# Editing a minibinder against a Nocardioides cupin

The target is a cupin type-2 domain-containing protein from Nocardioides: MLDITCTPRHAAYNMQSLNGVERVPSEFRGHFSQFSLTDDEFTELRDYADDIDPREDGRVLELISGGLSGATDVHIGICRFEPGDYHIKHHHPHGSEWYLLLAGEAEVHVGGVDHPARRGSVFYIPAGVTHSLRSTGDETVELLFGISRPEYADIGLVYDE

The starting design is a 63-residue minibinder: MITVVNINTDDDDDDDILIIAAIIIFIGAEKGKSDEEILELVSEFLKSTGKNISFDAEFLKPQ

The predicted pose of the binder on its target:
């Protein structure tokens, strides 16, 4: 239900949002930086599920899912890719995905085209569209991503190389 | 169709703005909005922040 932003309501809202203010508990209503995102909380991507290729680099942390949050329509997570790490080319037959780079530099492949990416790059990846990511800079890539299904297992994974 | 939108910010505190913009793009695409409509929504959102933030977009080419 709750969108992260208390959607732009007209200015009068703040004065009337009660002393109780919109205090709906939500992982996104807290400041994102208040989650401790230490490496200890991340799982190696290759260990995250049985169908992931053991050659996959990178680490992943679930933030929102059916299991964690009761979500019915979305799964959001964050990945870290160290310099040179490669997320192997693949596609998801049963849902779409989006990427937002918050840090680092990458080359992101979508549908036959390679794109340089950096902080502020947002990708939309339709179902069935092949994609990959390589960390190309000297710093860790921090990648926020979401898929249109509540669990990883719902979206499907098909490697394309 | 929009493949990538590159949002130009030099303020490390703008993560929330970037996240909201990404959500606008994702929901717009999922609801079948045109590329032009999605980019207008992003532009209107970025203007509403009061910050001087620009962006550019690239489209998936027919193959």
């Amino acid at each position: 239900m709750l969108d992260i932003t208390c959607t732009p309501r007209h200015a009068a809202y703040n004065m009337q949002s009660l002393n109780g203010v919109e205090r709906v508990p939500s992982e996104f209503r807290g400041h994102f930086s208040q989650f401790s995102l230490t490496d200890d909380e991340f799982t190696e991507l290759r260990d995250y599920a049985d169908d992931i290729d053991p050659r996959e680099d990178g680490r992943v942390l679930e933030l929102i899912s059916g299991g964690l949050s009761g979500a019915t329509d979305v799964h959001i997570g964050i990945c870290r890719f160290e310099p040179g790490d490669y997320h192997i080319k693949h596609h998801h037959p049963h849902g779409s995905e989006w990427y937002l780079l918050l840090a680092g530099e990458a080359e992101v492949h979508v549908g036959g085209v390679d794109h340089p990416a950096r902080r502020g790059s947002v990708f939309y990846i339709p179902a069935g569209v092949t994609h990959s990511l390589r960390s190309t800079g000297d710093e860790t890539v921090e990648l926020l991503f979401g898929i249109s299904r509540p669990e990883y297992a719902d979206i499907g994974l098909v490697y394309d190389e | 169709m929009i493949t990538v939108v590159n949002i130009n910010t030099d303020d490390d505190d703008d993560d929330d703005i970037l996240i909201i913009a990404a959500i606008i793009i994702f929901i717009g695409a999922e609801k079948g909005k045109s590329d032009e409509e999605i980019l207008e929504l992003v532009s209107e959102f970025l203007k509403s922040t009061g910050k001087n933030i620009s962006f550019d977009a690239e489209f998936l080419k027919p193959q």

The binder's first strand pairs with the target backbone at G120, V122 and Y124. Its first helix covers a hydrophobic patch formed by target W98, L100, L102 and L144, with target R119 near one end of the helix and target S96 near the other. All structures and binding effects here come from computation rather than experiment.

Each mutant is made from the current lead, the best design so far, and compared with it. Residues belong to the binder unless marked as the target's.

## 1. D12P, F26Y, L60R

What do D12P, F26Y and L60R do to the starting design? The predicted effect is positive, and this mutant becomes the current lead. In the first helix, Y26 still rests against target W98 and Y124, and trades contact with target S148 for a hydrogen bond to target S96. P12 gives up a backbone hydrogen bond to target R119, while R60 brings the second strand within reach of target P126 and V129. The new hydroxyl may help, but no edit is tested alone.

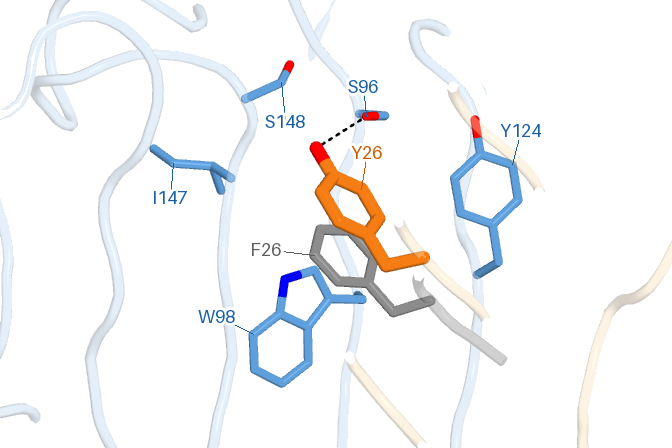
F26Y is shown with the old side chain gray, the new one orange and target residues, including S96, W98 and Y124, blue. Each close-up shows one of several predicted models, with close polar atoms joined by dashes; the discussion ignores those that don't recur across predictions.

## 2. T3E, I7S, L18Q

How does the binder respond to T3E, I7S and L18Q? It is predicted to bind far more weakly, and cannot be placed reliably. In the current lead, T3 touches target V110 and H115, I7 meets target G120, and L18 covers target L100. More polar side chains probably suit these surfaces poorly.

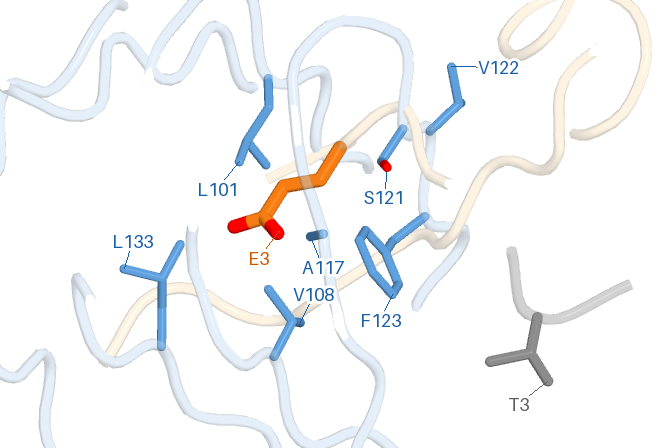
T3E, overlaid on the earlier pose, appears with target S121, V122 and F123.

## 3. F45H

Does F45H, in the second helix, matter? The mutant comes out ahead in the prediction, so H45 is kept. Neither phenylalanine nor histidine makes lasting contact with the target here, leaving the gain unexplained by the interface.

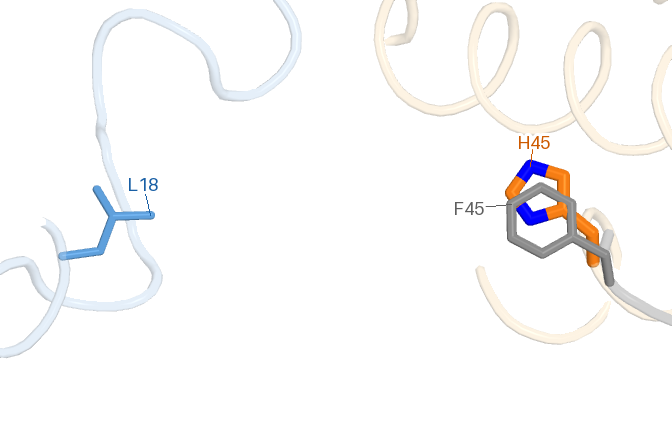
F45H is shown with the target's L18.

## 4. N6D, E30N, R60Q

What follows from N6D, E30N and R60Q? The modelled interaction gets weaker. D6 preserves the hydrogen bond to target S121, as N30 does those to target S96 and Y124. Position 60 moves from target V129 to target V113 and H115, while E58 stops resting against that histidine. With so much retained, the cause is unclear.

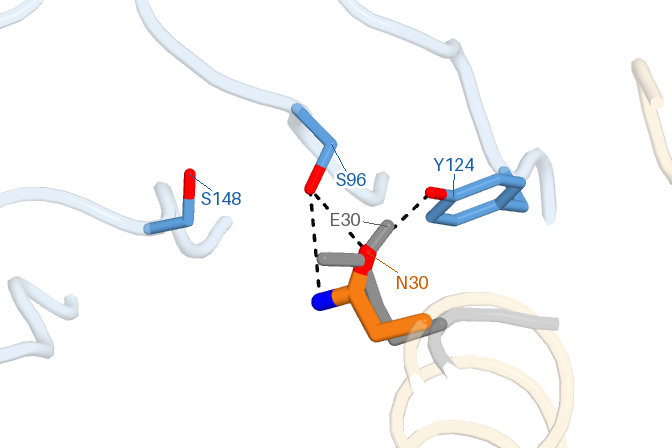
E30N appears beside target S96, Y124 and S148.

## 5. D13E, E30Q, E58L

Where do D13E, E30Q and E58L leave the design? It falls far behind in the prediction, with no dependable binding arrangement. Previously, D13 bonded through its backbone to target G30, E30 to target S96 and Y124, and E58 to target H115. A leucine side chain cannot hydrogen-bond, which may be part of the cost.

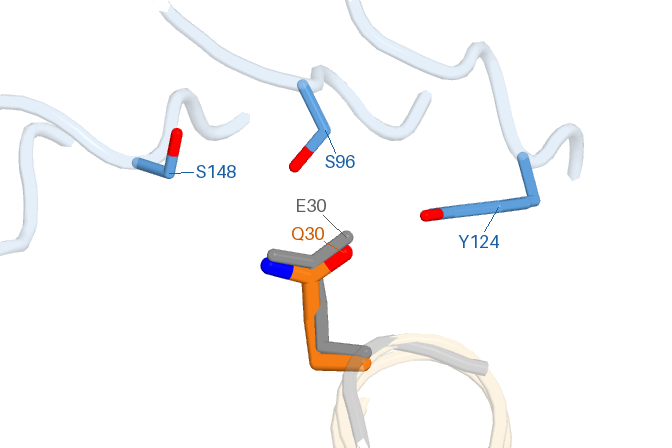
E30Q is superimposed on the earlier pose near target S96 and Y124.

## 6. I7Y

What happens when I7Y puts a ring on the first strand? The predicted effect is strongly negative. Y7 keeps the backbone hydrogen bonds to target R118 and G120 and adds packing with target V122, while I23 picks up target L2. These contacts do not explain the loss, though the bulkier side chain might strain the fit.

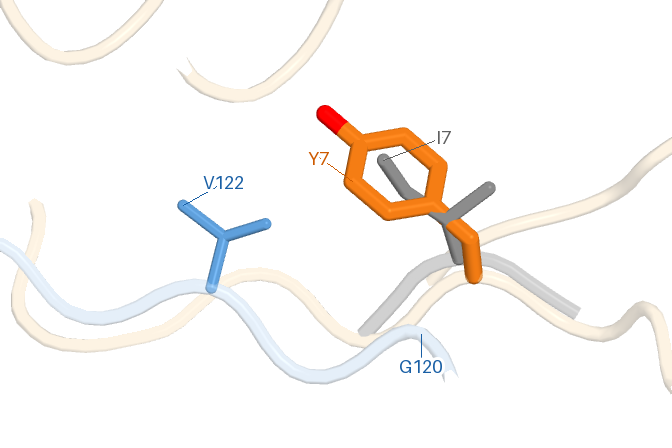
I7Y is drawn with target G120 and V122, the old binder overlaid on the new pose.

## 7. D15N, D16L, E30H

How does removing acidic side chains through D15N, D16L and E30H play out? This mutant is a much poorer predicted binder. N15 replaces the salt bridge to target R119 with a hydrogen bond, and L16 loses a faint contact with target G30. H30 holds target S96 but releases target Y124, and E58 loses its packing with target H115. Losses at both ends of the helix may add up.

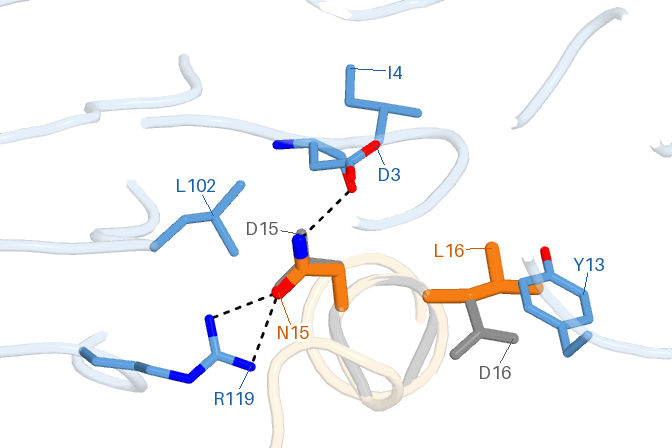
D15N and D16L appear with target residues including L102 and R119, the old binder laid onto the new pose.

## 8. D13P, D14V, D15Q

What about D13P, D14V and D15Q, early in the first helix? The modelled interaction gets much weaker, and the binder's placement becomes uncertain. In the current lead, D13 bonds to the backbone of target G30 and D14 only grazes the target, while D15 engages target F32, L102 and R119. Proline lacks a backbone NH and glutamine lacks a charge, so either could disturb this network.

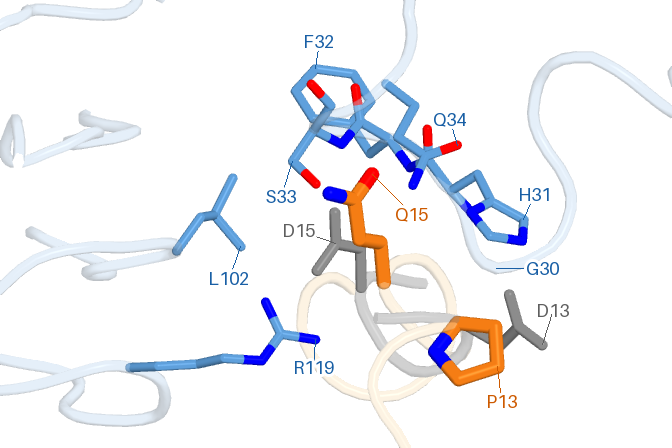
D15Q and D13P are overlaid on the earlier pose near target G30, F32 and R119.

## 9. D10G, L18E, E30Y

Which way do D10G, L18E and E30Y move the prediction? The mutant comes out far behind, without a trustworthy pose. D10, in the loop, only brushed target R119, but L18 covered target L100 and E30 bonded to target S96 and Y124. Placing a charge on the hydrophobic patch is one plausible penalty.

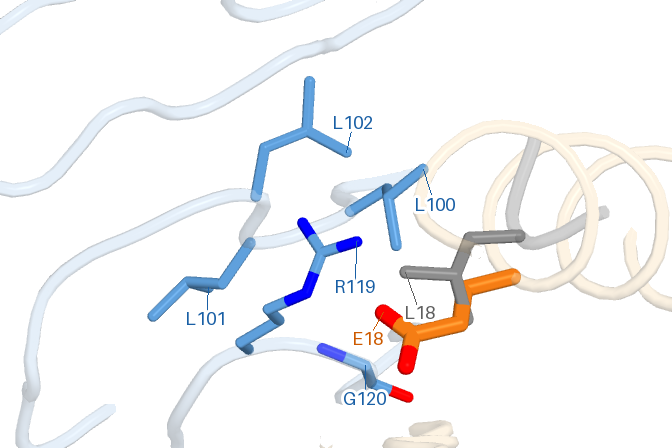
L18E, placed on the earlier pose, is shown with target L100, R119 and G120.

## 10. T3Y, I19N, E30K

How do T3Y, I19N and E30K fare? The design is predicted to bind much more weakly. N19 merely skims target L100 and L144, where isoleucine sat snugly, suggesting that an amide is a poor match. K30 leaves target S96 and Y124 for a salt bridge with target D73. The pose shifts, with Y3 against target Y124 and I2 against target V110 and V129, while Y26 and E58 lose hydrogen bonds.

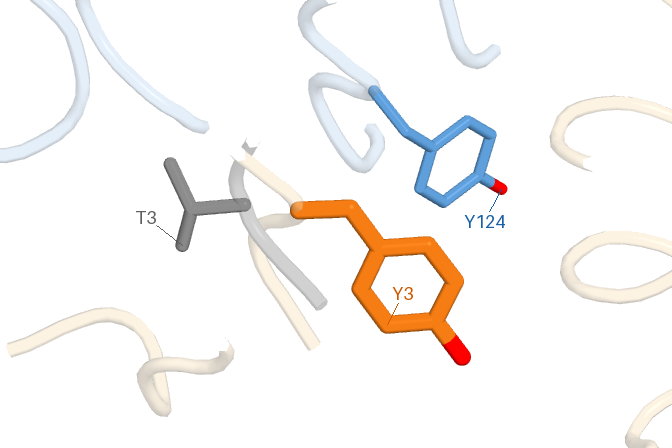
T3Y appears beside target Y124, with the old binder superimposed on the new pose.

## 11. D14F, D15Q, L18F

What comes of D14F, D15Q and L18F? The predicted effect is large and negative. F14 hardly reaches the target, and Q15 lies along target G30, H31 and F32, abandoning target L102 and R119. F18 keeps leucine's partners, but I7 loses packing with target G120 and I19 with target L100. The larger ring may be displacing its neighbours.

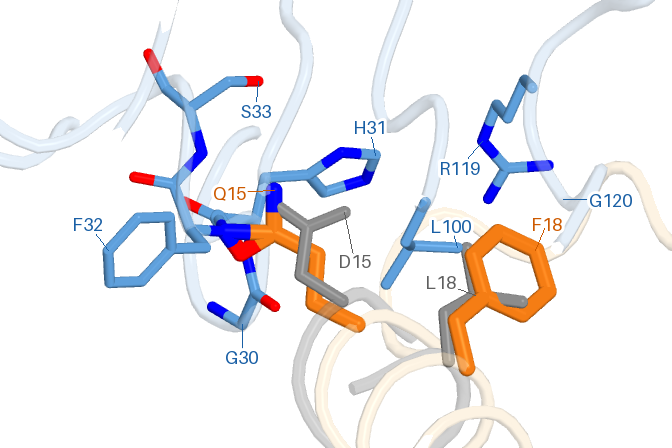
D15Q and L18F are shown among target H31, F32, L100 and R119.

## 12. T3I, T9S, D16P

Where do T3I, T9S and D16P take the design? It is predicted to bind more tightly and becomes the current lead. I3 keeps its backbone pairing but packs against target Y124 instead of target V110 and H115, while I2 settles onto target V110, P126 and V129. S9 retains the backbone bond to target R119, and P16 makes no lasting contact.

The new nonpolar packing may outweigh the hydrogen bonds lost from Y26 to target S96 and from E58 to target H115. Similar changes appear in mutant 10, however, so they do not guarantee a gain.

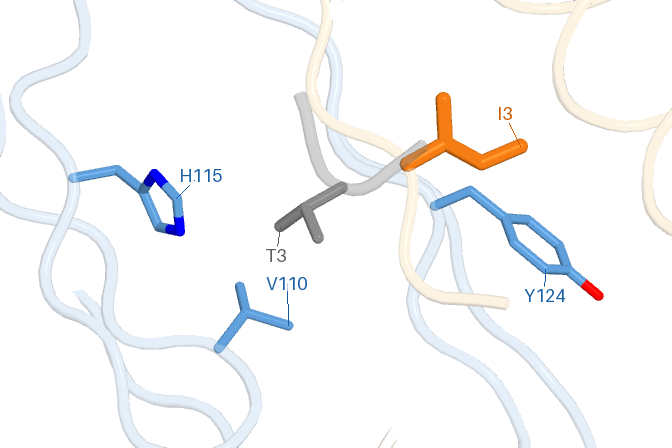
T3I is drawn with target V110, H115 and Y124.

## 13. S9T, D15T, S54T

What do the threonines of S9T, D15T and S54T bring? Predicted binding is about the same, and the current lead stays. T9 loses its backbone bond to target R119, but P12 gains one. T15 gives up target L102 and swaps the salt bridge for a hydrogen bond to target R119, so the charge seems dispensable in this setting.

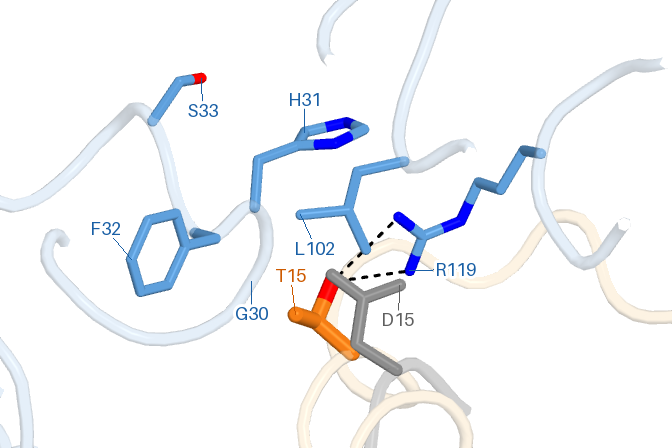
D15T appears with target F32, L102 and R119.

## 14. I3V, I7L, L18W

Are hydrophobic residues interchangeable, as in I3V, I7L and L18W? Here the mutant is a far poorer predicted binder. Each edited position keeps its partners, though S9 loses its backbone bond to target R119. That hardly explains so large a drop; tryptophan's bulk or the altered branching at position 7 may contribute.

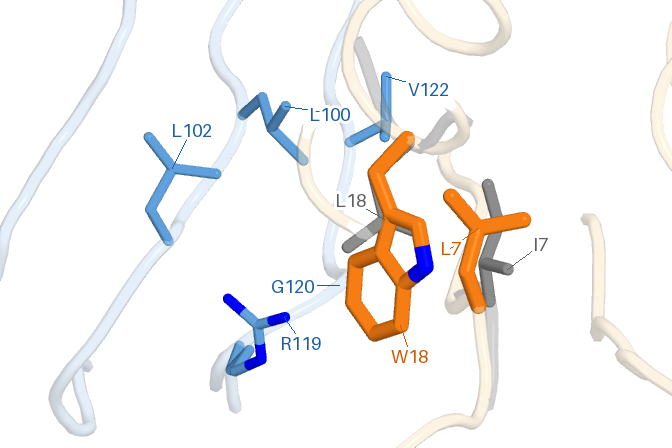
I7L and L18W are shown near target L100, R119, G120 and V122.

## 15. I25F

What does I25F do further along the first helix? The modelled interaction is essentially unchanged, and the edit is not kept. F25 loses isoleucine's contact with target V122, and L18 slips off target G120. V5 now packs against target V122, perhaps compensating.

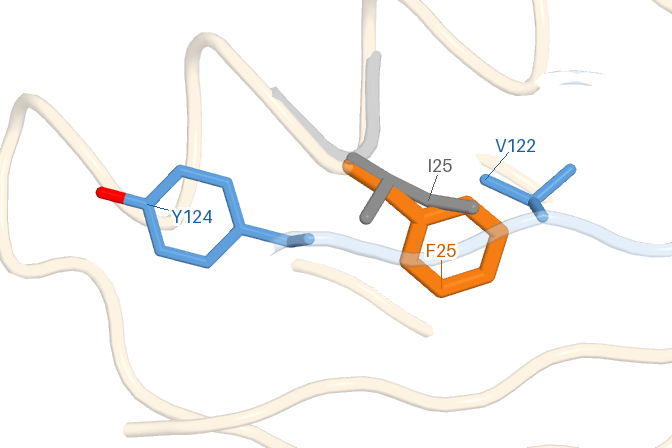
I25F appears with target V122 and Y124.

## 16. S54T

How does S54T behave alone? It comes out level in the prediction, so S54 remains. Neither residue at this loop position steadily touches the target, which fits the neutral result.

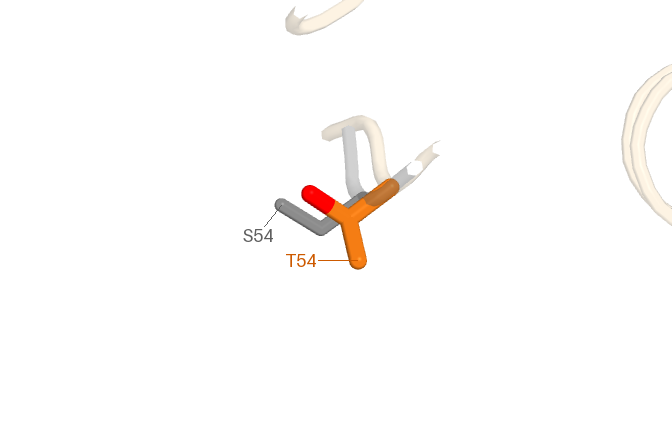
S54T is shown with no target residue near enough to draw.

## 17. M1V, S9Y, I19L

What results from M1V, S9Y and I19L? The predicted effect is neutral, leaving the current lead in place. V1 grazes the target as methionine did, and Y9 loses the backbone bond to target R119. L19 leaves target F32 and sits more loosely on target L100 and L144, yet remaining hydrophobic may be enough.

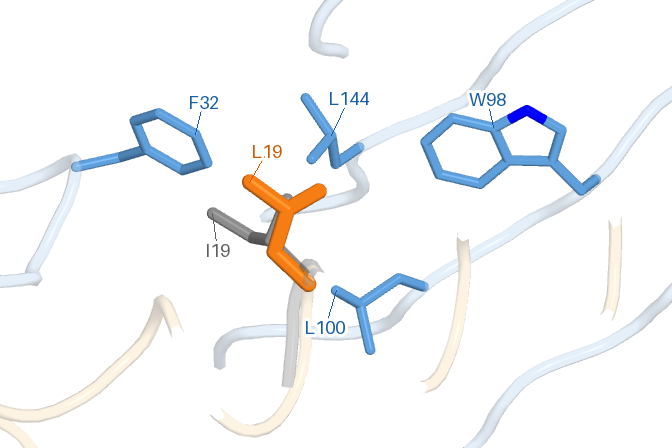
I19L is drawn among target F32, W98, L100 and L144.

## 18. I3M, L18K, E58F

How do I3M, L18K and E58F compare with the current lead? The mutant is predicted to bind more weakly. M3 preserves the contacts with target Y124, and F58 loses a slight touch on target H115. K18 still reaches target L100 and G120 but puts a positive charge near target R119. Repulsion could explain why S9 and D11 lose their backbone bonds to that arginine.

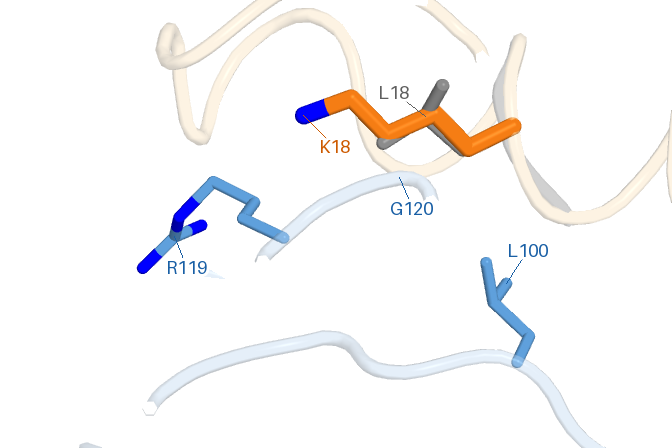
L18K appears with target L100, R119 and G120, the old binder overlaid on the new pose.

## The final design and what the target wants

The best design is mutant 12, a far better predicted binder than the start, with a confidently modelled interface. It carries T3I, T9S, D12P, D16P, F26Y, F45H and L60R.

Its sequence is: MIIVVNINSDDPDDDPILIIAAIIIYIGAEKGKSDEEILELVSEHLKSTGKNISFDAEFRKPQ

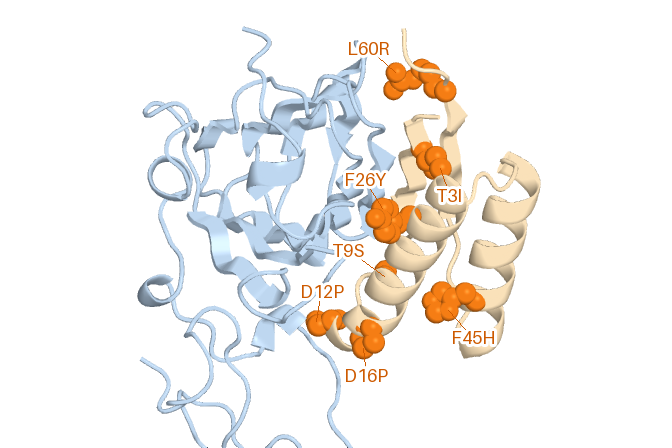
The final complex shows the target in pale blue, the binder in pale orange and the side chains changed from the start as orange spheres.

The predictions favor a first strand whose backbone pairs with target G120, V122 and Y124 through positions 7, 5 and 3, with nonpolar side chains at 2, 3 and 4. Isoleucine is the safest choice at 7, where tyrosine alone sharply weakens predicted binding. In the following loop, N8 bonds to target R118, and the backbone holds target R119.

Along the helix, they favor L18, an aliphatic residue at 19, A22 and an aromatic residue at 26 over the patch around target W98 and L100. Polar residues flank these: aspartate or threonine at 15 for target R119, and E30 for target S96 and Y124. On the second strand, R60 adds hydrogen bonds to target H115 and the backbone of target V110 and G111.

The predictions argue against polar, charged or aromatic replacements for L18, asparagine at 19, and substitutions for E30. Every mutant with such a change comes out behind, although each carries other edits that may share the blame.